The binder covered a surface of the bacterial RNA-binding protein KhpA made of three adjoining parts: a proline-rich loop, a helix with an acidic start, and an arginine-rich strand that ran out into another loop. The binder was an antibody Fv, and its residues are marked VH or VL, while residues without a chain label belong to the target. Numbering is sequential along each chain and follows no antibody scheme. All structures and outcomes were computed, and none was measured in the laboratory.

Target sequence: MQRRDGQRPPQRPPRRERPPIDPDLAMNRLATLVRYIAGQLVDDPDAIQVRARRRGRAVILRLSVPHDQLGKVIGREGKIARAIRTMLGIAAVRQGVHASLTIDDQIDAQPTATS

Starting design: VH: QVQLVQSGAEVKKPGASVKVSCKASGYTFTGHGISWVRQAPGQGLEWMGVIGVFVEYDYAQKLQGRVTMTTDTSTSTAYMELRSLRSDDTAVYYCARNEKNGFDVWGQGTTVTVSS VL: DIQMTQSPSSLSASVGDRVTITCRASEDIYDDLSWYQQKPGKAPKLLIYAASYLATGVPSRFSGSGSGTDFTLTISSLQPEDFATYYCQQKFSLSTFGQGTKLEIK

Backbone model:
């Protein structure tokens, strides 16, 4: 639905237009989606890890699960992983970002509170 | 009301460590990252790094190896620990919530003084 | 690291003046740029996000423009309470602040 901005390069109207979706919010929403889906597939949803980073509107997600649960997320011939990535891609477009997903069993040592 | 409340001022000697806390309230803590920013006396703002439940932690390159940022979701608290302190680490340290392509809510600041 | 260079480093202006502060990124950051106001002894306050969107509670005399590498903060009619230091910040990759612009009244 773009207006008659074609007369010159688009300029953003100040503060009255709806801002673009915040890429940090988009990243968090996509990580939440992946966490939810993976949590429905594994025996213990609390044992999974989802991490995300971004550069601009390129979001990189990593899902890590215990080794004995990896097959439940990958599926036969990778069919489940492919379905997850398809849903992620649709959601990413709606959030105005590009997303990729790595699935492994390498639970990271995360920074933890020392106290 | 969204708030970030930081721990009190610290005086440290060179070589020591400091750990600053940042307690969040009024929002879903796990839905946002927390960044740490410091400001030396009379100087500008320096981003130190970010941490969050889903966010891969990242630190400014000059601080790699000396800083650790953590969270405790049960208390909605973020922590920043800076080790091997030097006199040029004297600064006000802020925590800030990542929101709206920026930092929309800031803690009150924690003064850390490093002196012999 | 993406470097952010603000200009000028300081300026003096009178109440009622139109003030313009610029910020240049060392690479394309699209619109991932915010502006902050900081008064002595206080935490910074978000003014503008996504290059041009006004944060909640910020007076309409503040506006932001630009995309890519060149960005501008404008105060259309300077008020006494606008004495402060102003910072731009990119969040395209990690985060970097500009060095600041000190705005003095008169």
């Amino acid at each position: 639905m773009q207006r008659r901005d074609g007369q010159r390069p688009p300029q953003r109207p100040p503060r009255r237009e709806r801002p673009p979706i915040d890429p940090d919010l988009a990243m968090n929403r996509l990580a939440t989606l992946v966490r939810y889906i993976a949590g429905q597939l594994v025996d213990d949803p609390d044992a999974i890890q989802v991490r995300a980073r971004r550069r601009g509107r390129a979001v990189i997600l990593r899902l890590s699960v215990p080794h004995d649960q990896l097959g439940k997320v990958i599926g036969r011939e990778g069919k489940i992983a492919r379905a997850i990535r398809t849903m992620l891609g649709i959601a990413a477009v709606r959030q105005g970002v590009h997303a990729s997903l790595t699935i492994d069993d390498q639970i990271d040592a995360q920074p933890t509170a020392t106290s | 009301q969204v708030q970030l409340v930081q721990s009190g001022a610290e005086v440290k000697k060179p070589g020591a460590s400091v750990k600053v806390s940042c307690k969040a309230s009024g929002y879903t803590f796990t839905g946002h990252g927390i960044s740490w920013v410091r400001q030396a006396p009379g100087q500008g703002l320096e981003w130190m790094g970010v941490i969050g439940v889903f966010v891969e932690y990242d630190y400014a390159q000059k601080l790699q190896g000396r800083v650790t940022m953590t969270t405790d979701t049960s208390t909605s608290t973020a922590y920043m620990e800076l080790r091997s302190l030097r006199s040029d680490d004297t600064a006000v340290y802020y925590c800030a919530r990542n929101e709206k392509n920026g930092f929309d809510v800031w803690g009150q600041g924690t003064t850390v003084t490093v002196s012999s | 690291d993406i470097q952010m260079t603000q200009s000028p480093s300081s300026l003096s202006a009178s109440v009622g003046d139109r003030v313009t502060i610029t910020c240049r990124a060392s690479e394309d950051i699209y619109d991932d740029l915010s502006w902050y106001q900081q008064k002595p002894g206080k935490a910074p306050k978000l003014l503008i996000y996504a290059a041009s969107y006004l944060a909640t509670g910020v007076p309409s005399r503040f506006s932001g423009s630009g995309s890519g590498t060149d960005f501008t903060l404008t105060i259309s009619s300077l008020q006494p309470e606008d004495f402060a230091t102003y910072y731009c910040q990119q969040k395209f990759s990690l985060s970097t602040f500009g060095q600041g612009t000190k705005l003095e009244i008169k």

At the start, VH CDR-H2 lay against the helix and strand, and CDR-H3 met D22 and P23. VL CDR-L2 covered the loop around P19 and P20, while CDR-L1 and CDR-L3 faced R54 to G56. Each trial was made on the best design so far, called the template, and compared with it.

Trial 1 combined VL D32S and VL Y53L. The aspartate had formed a salt bridge with R54, and the tyrosine had lain across R18, P19 and P20. Predicted affinity fell, and the template was kept. The binder shifted, leaving the serine without a steady partner and the leucine only grazing P19. Aromatic rings stack well on prolines, so losing that cover may have mattered, as may the loss of contact at VL position 32.

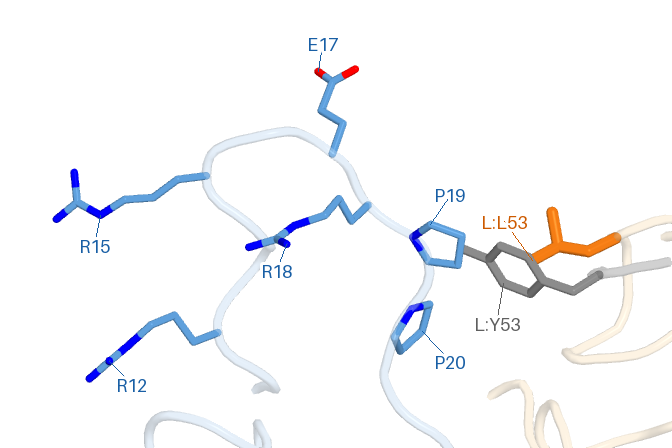
VL Y53L is shown near R18, P19 and P20, with the old side chain gray, the new one orange and target residues blue, as in all close-ups. Throughout, dashed lines are the polar contacts of just the one model drawn; some don't hold up in repeat predictions, and the text doesn't count them.

Trial 2 changed two neighbors in CDR-L3, VL K91Q and VL F92G. The lysine had paired with D24 and made a backbone hydrogen bond to R54, close to that arginine's like charge. The phenylalanine had rested on R55 and G56, with a main-chain bond to G56. Together the mutations were predicted to diminish binding. Both backbone bonds survived, but the lysine's salt bridge and the ring's packing did not. The binder moved, trading salt bridges and losing contact at P19, perhaps because glycine loosened the loop.

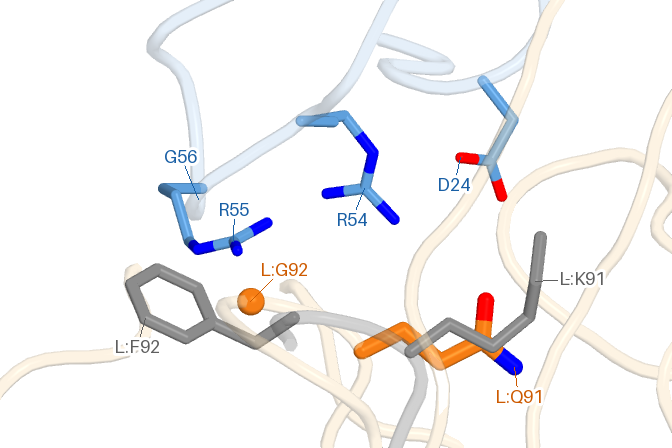
VL K91Q and VL F92G are shown with D24, R54, R55 and G56.

Trial 3 introduced VH T30D and VH G31R, where both original residues had only brushed N28. Predicted affinity was essentially unchanged, and neither was retained. The aspartate still skimmed N28, and the arginine lightly reached L25 and N28. Neither charge found a complementary partner, which probably left little to gain.

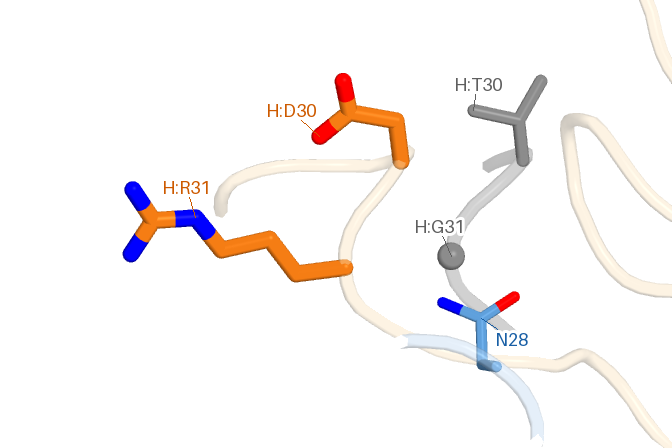
VH T30D and VH G31R are shown beside N28.

Trial 4 replaced two rings through VH F54M and VL F92M. The first had sat against A31, T32 and R35 on the helix, and the second against R55 and G56. Predicted affinity was lower. VH M54 made only glancing contact with the helix, whereas VL M92 kept both the packing and the main-chain bond to G56. The visible loss was in VH, but this pair alone could not show which mutation carried the cost.

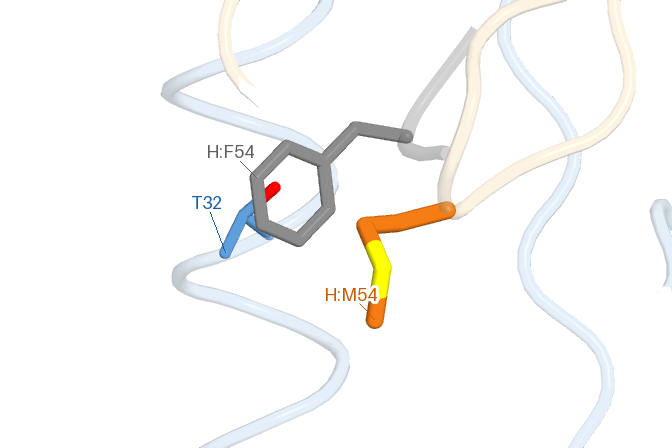
VH F54M is shown near T32, with the old binder laid onto the new pose.

Trial 5 paired VH F54M, again removing the ring from the helix, with VH I51N, at a position without steady target contact. Predicted affinity held level, and the template stayed. The methionine again only skimmed T32 and R35, and the asparagine found no partner. This suggested that the ring was dispensable and that VL F92M had contributed to the previous loss, although its contacts did not explain how.

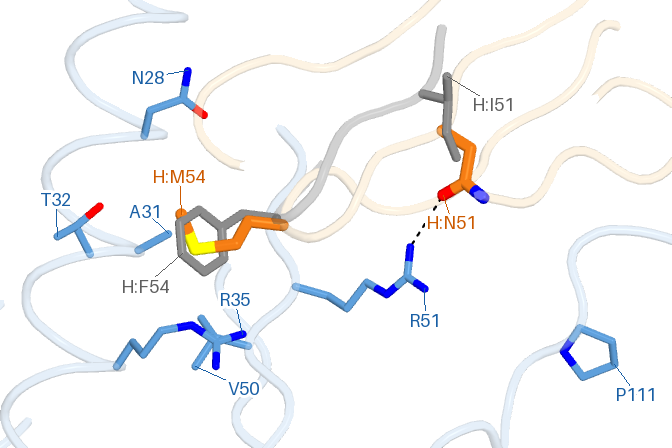
VH F54M and VH I51N are shown with target residues including A31, T32 and R35.

Trial 6 brought in VH G33L and VL D32Y. The glycine had made no lasting contact, and the aspartate had held its salt bridge to R54. Predicted affinity rose, and this design became the template. In an adjusted pose, VH L33 lay against D24 and N28, while VL Y32 covered P23 and G56. New packing on both sides of the helix's first turn plausibly outweighed the lost salt bridge, since exposed ion pairs compete with water and often contribute little. The two mutations' shares could not be separated.

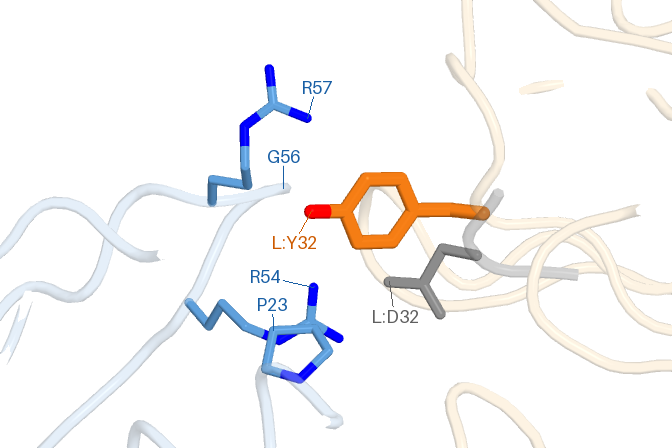
VL D32Y is shown among P23, R54, G56 and R57.

Trial 7 made VL Y32L and VL F92Y. The outgoing tyrosine had covered P23 and G56, and the phenylalanine had touched G56 and bonded to its backbone. The pair was predicted to boost binding, and both mutations entered the template. VL L32 preserved the contacts with P23 and G56, so that packing did not require a ring. VL Y92 kept the G56 bond, reached R55 and added a backbone hydrogen bond to R54. As the binder resettled, VL D31 gained a salt bridge with R57, though VH E56 lost its main-chain bond to A52. A closer fit along R54 to R57 was the likely benefit.

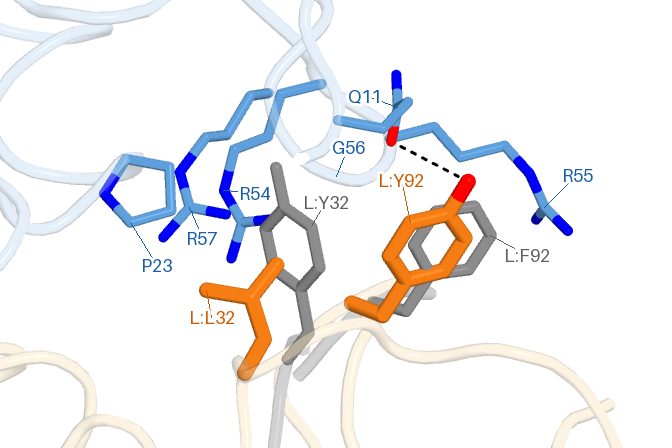
VL Y32L and VL F92Y are shown with Q11, P23 and R54 to R57.

Trial 8 tested VH E56I with VL S52D. In this template the glutamate had leaned on R51 and formed a salt bridge with it, while the serine had no stable contact. Predicted affinity hardly moved, and neither mutation was adopted. The isoleucine touched Q49, R51 and P111, and its main chain bonded to V50 and A52; the aspartate remained unengaged. The added strand pairing may have been offset by losing the salt bridge and the backbone bonds from VH T30 and VH G31 to N28.

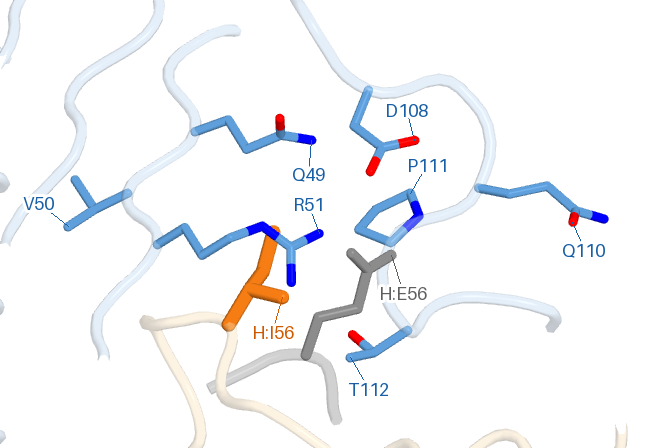
VH E56I is shown with target residues including Q49, V50, R51 and P111.

Trial 9 repeated VH E56I, giving up the R51 salt bridge, alongside VL K91S. The lysine had by then paired with both D22 and D24, while still lying near R54. There was no appreciable change in predicted affinity, so the template stood. The isoleucine again bonded along the strand, and the serine retained the backbone bond to R54. Relief from repulsion by R54, together with the strand pairing, may have balanced the missing salt bridges.

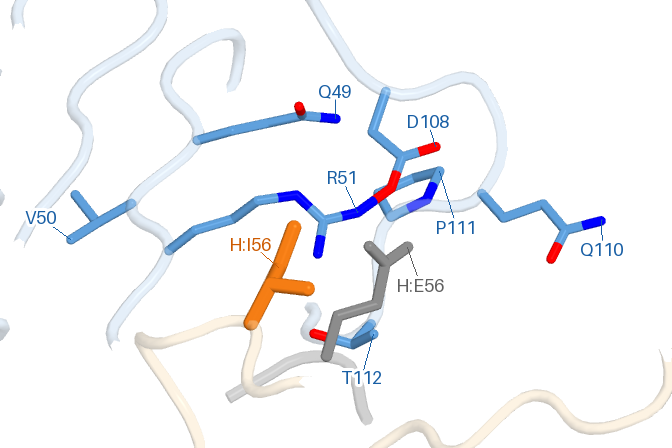
VH E56I is shown beside Q49, V50 and R51, with P111 and T112 also drawn.

Trial 10 combined VH K100T and VL D31Y. The lysine had been in marginal contact with D22, and the aspartate had paired with R57. Predicted affinity fell sharply. The threonine remained marginal, while the tyrosine lay on P20 and the R57 bridge disappeared. The pose also shifted, breaking the salt bridge between VH E56 and R51. Removing an acid from beside this arginine-rich stretch seemed the likelier cause, though it was not isolated.

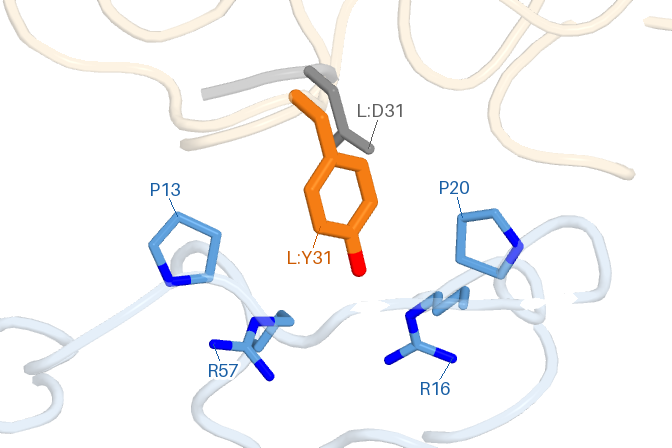
VL D31Y is shown with P13, R16, P20 and R57.

Trial 11 shortened two residues through VH F54G and VH N101S. The phenylalanine had contacted A31, T32, R35 and V50, with a main-chain bond to A52. The asparagine had hydrogen-bonded to P20 and D22. Predicted affinity remained about the same, and the template was unchanged. The glycine made a backbone bond to R35, and the serine merely brushed D22 and P23. In the altered pose, VH E56 paired with the backbone of V50 and A52, and VH Y57 bonded to N28, so neighbors in CDR-H2 apparently compensated.

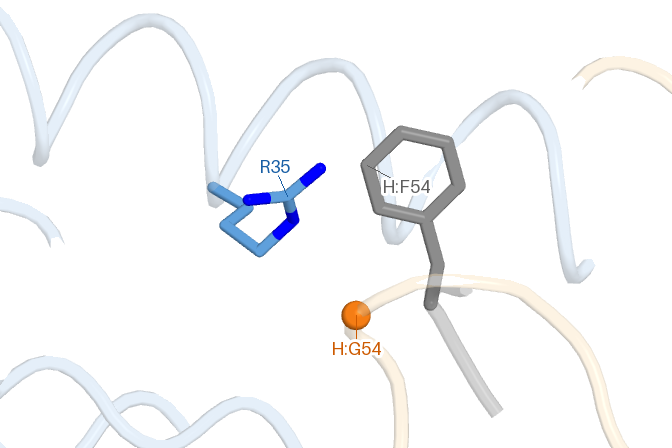
VH F54G is shown near R35, with the old binder superimposed on the new pose.

Trial 12 joined VH G31R to VL D31F. The glycine had made a backbone hydrogen bond to N28, and the aspartate had been the partner of R57. Predicted affinity came out lower. The arginine kept the N28 bond, while the phenylalanine settled on P20, as tyrosine had. Because VH G31R had been tolerated in trial 3, albeit on an earlier template, suspicion fell on VL position 31. A ring on P20 seemed a poor exchange for the R57 salt bridge.

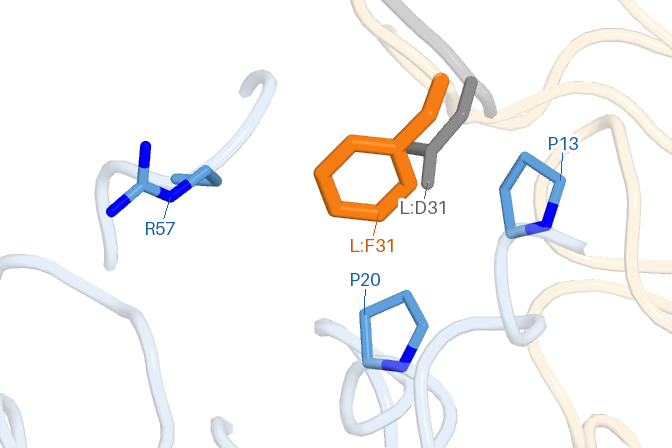
VL D31F is shown with P13, P20 and R57.

Trial 13 made VL Y53W and VL Y92S. The first tyrosine had covered P19 and P20, and the second had run along R54 to G56. Predicted affinity was comparable to that of the template, which was retained. The tryptophan spread across R16 to P20, while the serine gave up the packing but kept the main-chain bond to G56 and added another hydrogen bond there. Broader coverage of one loop may have offset reduced coverage of the other, or both changes may have been nearly neutral.

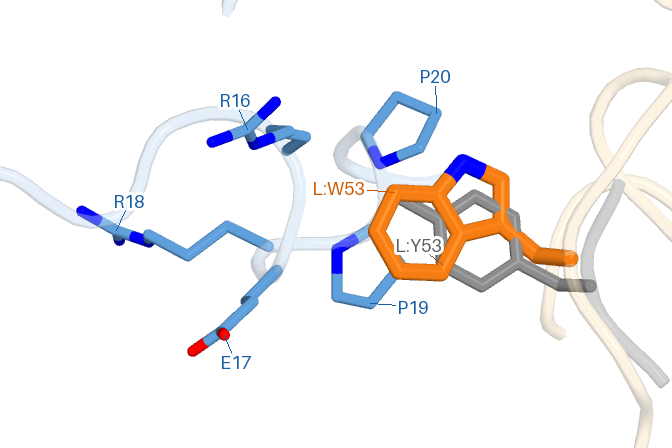
VL Y53W is shown along R16 to P20.

Trial 14 introduced VH F54L and VL A50E. The phenylalanine had spanned helix and strand, and the alanine had sat against P20. The combination was predicted to diminish binding greatly. The leucine still contacted T32 and R35, and the glutamate still contacted P20, but the binder moved and lost the CDR-H1 bonds to N28. Since VH position 54 had tolerated methionine and even glycine, the glutamate was the stronger suspect. A carboxylate pressed against proline would shed water without gaining a charged partner.

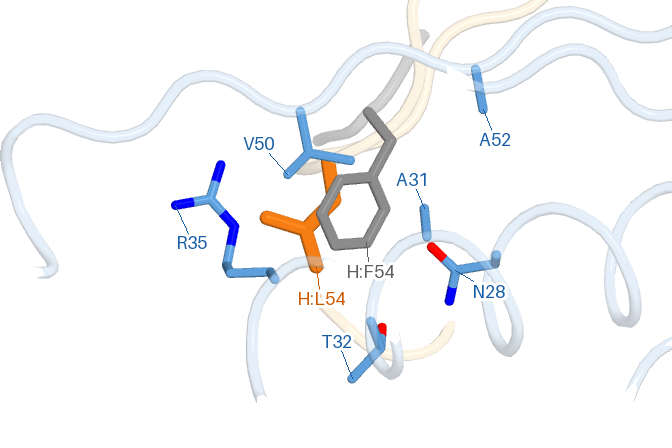
VH F54L is shown with N28, A31, T32, R35, V50 and A52.

Trial 15 put VH E56I together with VH N101S, replacing the partner of R51 and the asparagine that had bonded to P20 and D22. Predicted affinity neither rose nor fell appreciably, and the template remained. The isoleucine stayed against R51, and the serine lost steady contact. New packing by VH V55 on N28 and VL L32 on R57 may have compensated, or the original polar contacts may have been worth little.

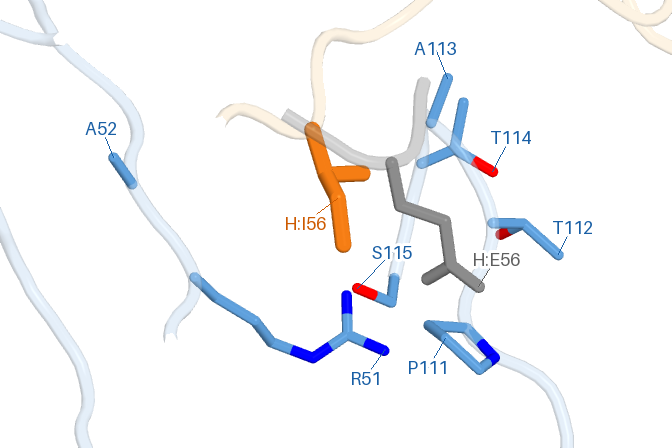
VH E56I is shown with R51, A52 and P111 to S115.

Trial 16 tested VH L33K and VH E56S. The leucine had rested on D24, and the glutamate had paired with R51. Predicted affinity was much lower. The serine still touched R51, but the lysine only grazed D24 and M27 and formed no salt bridge. Hydrogen bonds from VH N98 to D24 and from VL Y92 to R54 also vanished. As the glutamate had repeatedly proved replaceable by isoleucine, the lysine was the more probable cause. A nearby acid did not guarantee an ion pair, and this site appeared to favor nonpolar packing.

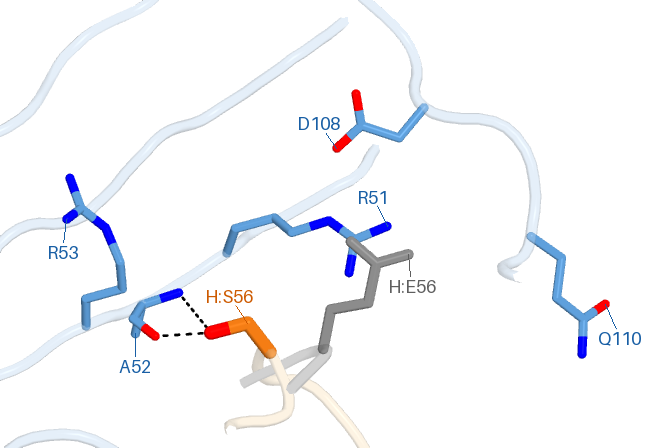
VH E56S is shown with R51, A52, R53, D108 and Q110.

Trial 17 combined VH T30I and VH F54W. The threonine had made a backbone bond to N28, and the phenylalanine had reached both helix and strand. Predicted affinity showed no clear change, and neither mutation was carried forward. The isoleucine made no steady contact, and the tryptophan engaged only R35, through packing and a backbone bond. New contacts from VH V55 to V50 and VH E56 to Q49 possibly made up the difference.

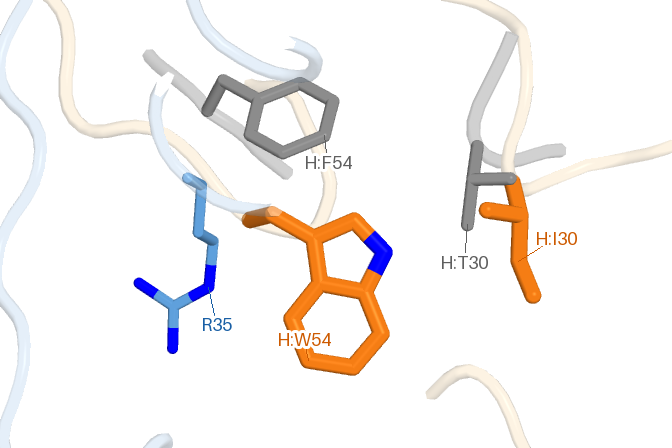
VH F54W and VH T30I are shown with R35, with the old binder laid onto the new pose.

Trial 18 paired VH F54D with VL Y30L, replacing the ring between helix and strand and a tyrosine that had rested on Q11. Predicted affinity stayed roughly where it was, and so did the template. The aspartate lay against R35 with a backbone bond, and the leucine lightly touched G56 and R57. VH E56 again paired with V50 and A52 as the CDR-H1 bonds to N28 were lost, suggesting that this side of the interface had alternative arrangements of similar worth.

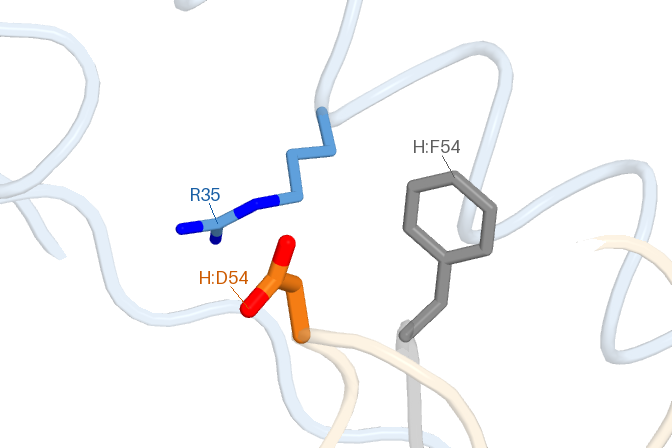
VH F54D is shown beside R35, with the old binder superimposed on the new pose.

The best design overall came from trial 7. It differed from the start by VH G33L, VL D32L and VL F92Y, and had higher predicted affinity and a confidently modelled interface.

Final design: VH: QVQLVQSGAEVKKPGASVKVSCKASGYTFTGHLISWVRQAPGQGLEWMGVIGVFVEYDYAQKLQGRVTMTTDTSTSTAYMELRSLRSDDTAVYYCARNEKNGFDVWGQGTTVTVSS VL: DIQMTQSPSSLSASVGDRVTITCRASEDIYDLLSWYQQKPGKAPKLLIYAASYLATGVPSRFSGSGSGTDFTLTISSLQPEDFATYYCQQKYSLSTFGQGTKLEIK

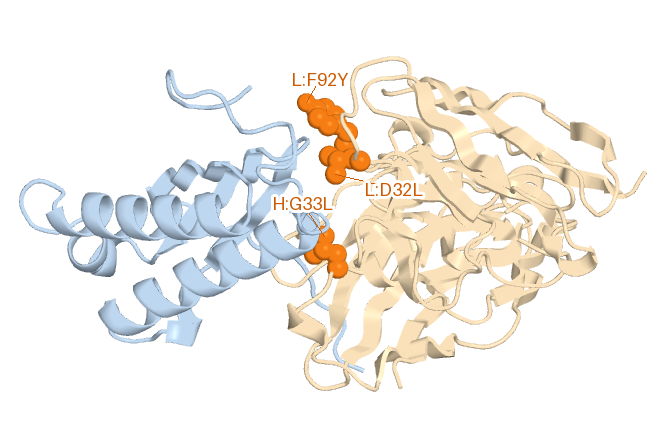
The whole final complex is shown with the target pale blue, the binder pale orange and the side chains that differ from the start as orange spheres.

The predictions favored nonpolar packing around the start of the helix, with leucine at VH position 33 against D24 and leucine at VL position 32 against P23 and G56. Along R54 to R57, they favored tyrosine at VL position 92, with its backbone bonds, and an acid at VL position 31 facing R57. The proline-rich loop was suited by a small nonpolar residue at VL position 50 and an aromatic ring at VL position 53. VH positions 54, 56 and 101 and VL position 91 were more forgiving than their contacts implied. Because mutations came in pairs, these assignments remained inferences. On that evidence, the changes to avoid were lysine at VH position 33, glutamate at VL position 50, an aromatic ring in place of VL D31 and, less certainly, glycine or methionine at VL position 92 and the pairing of VL D32S with VL Y53L.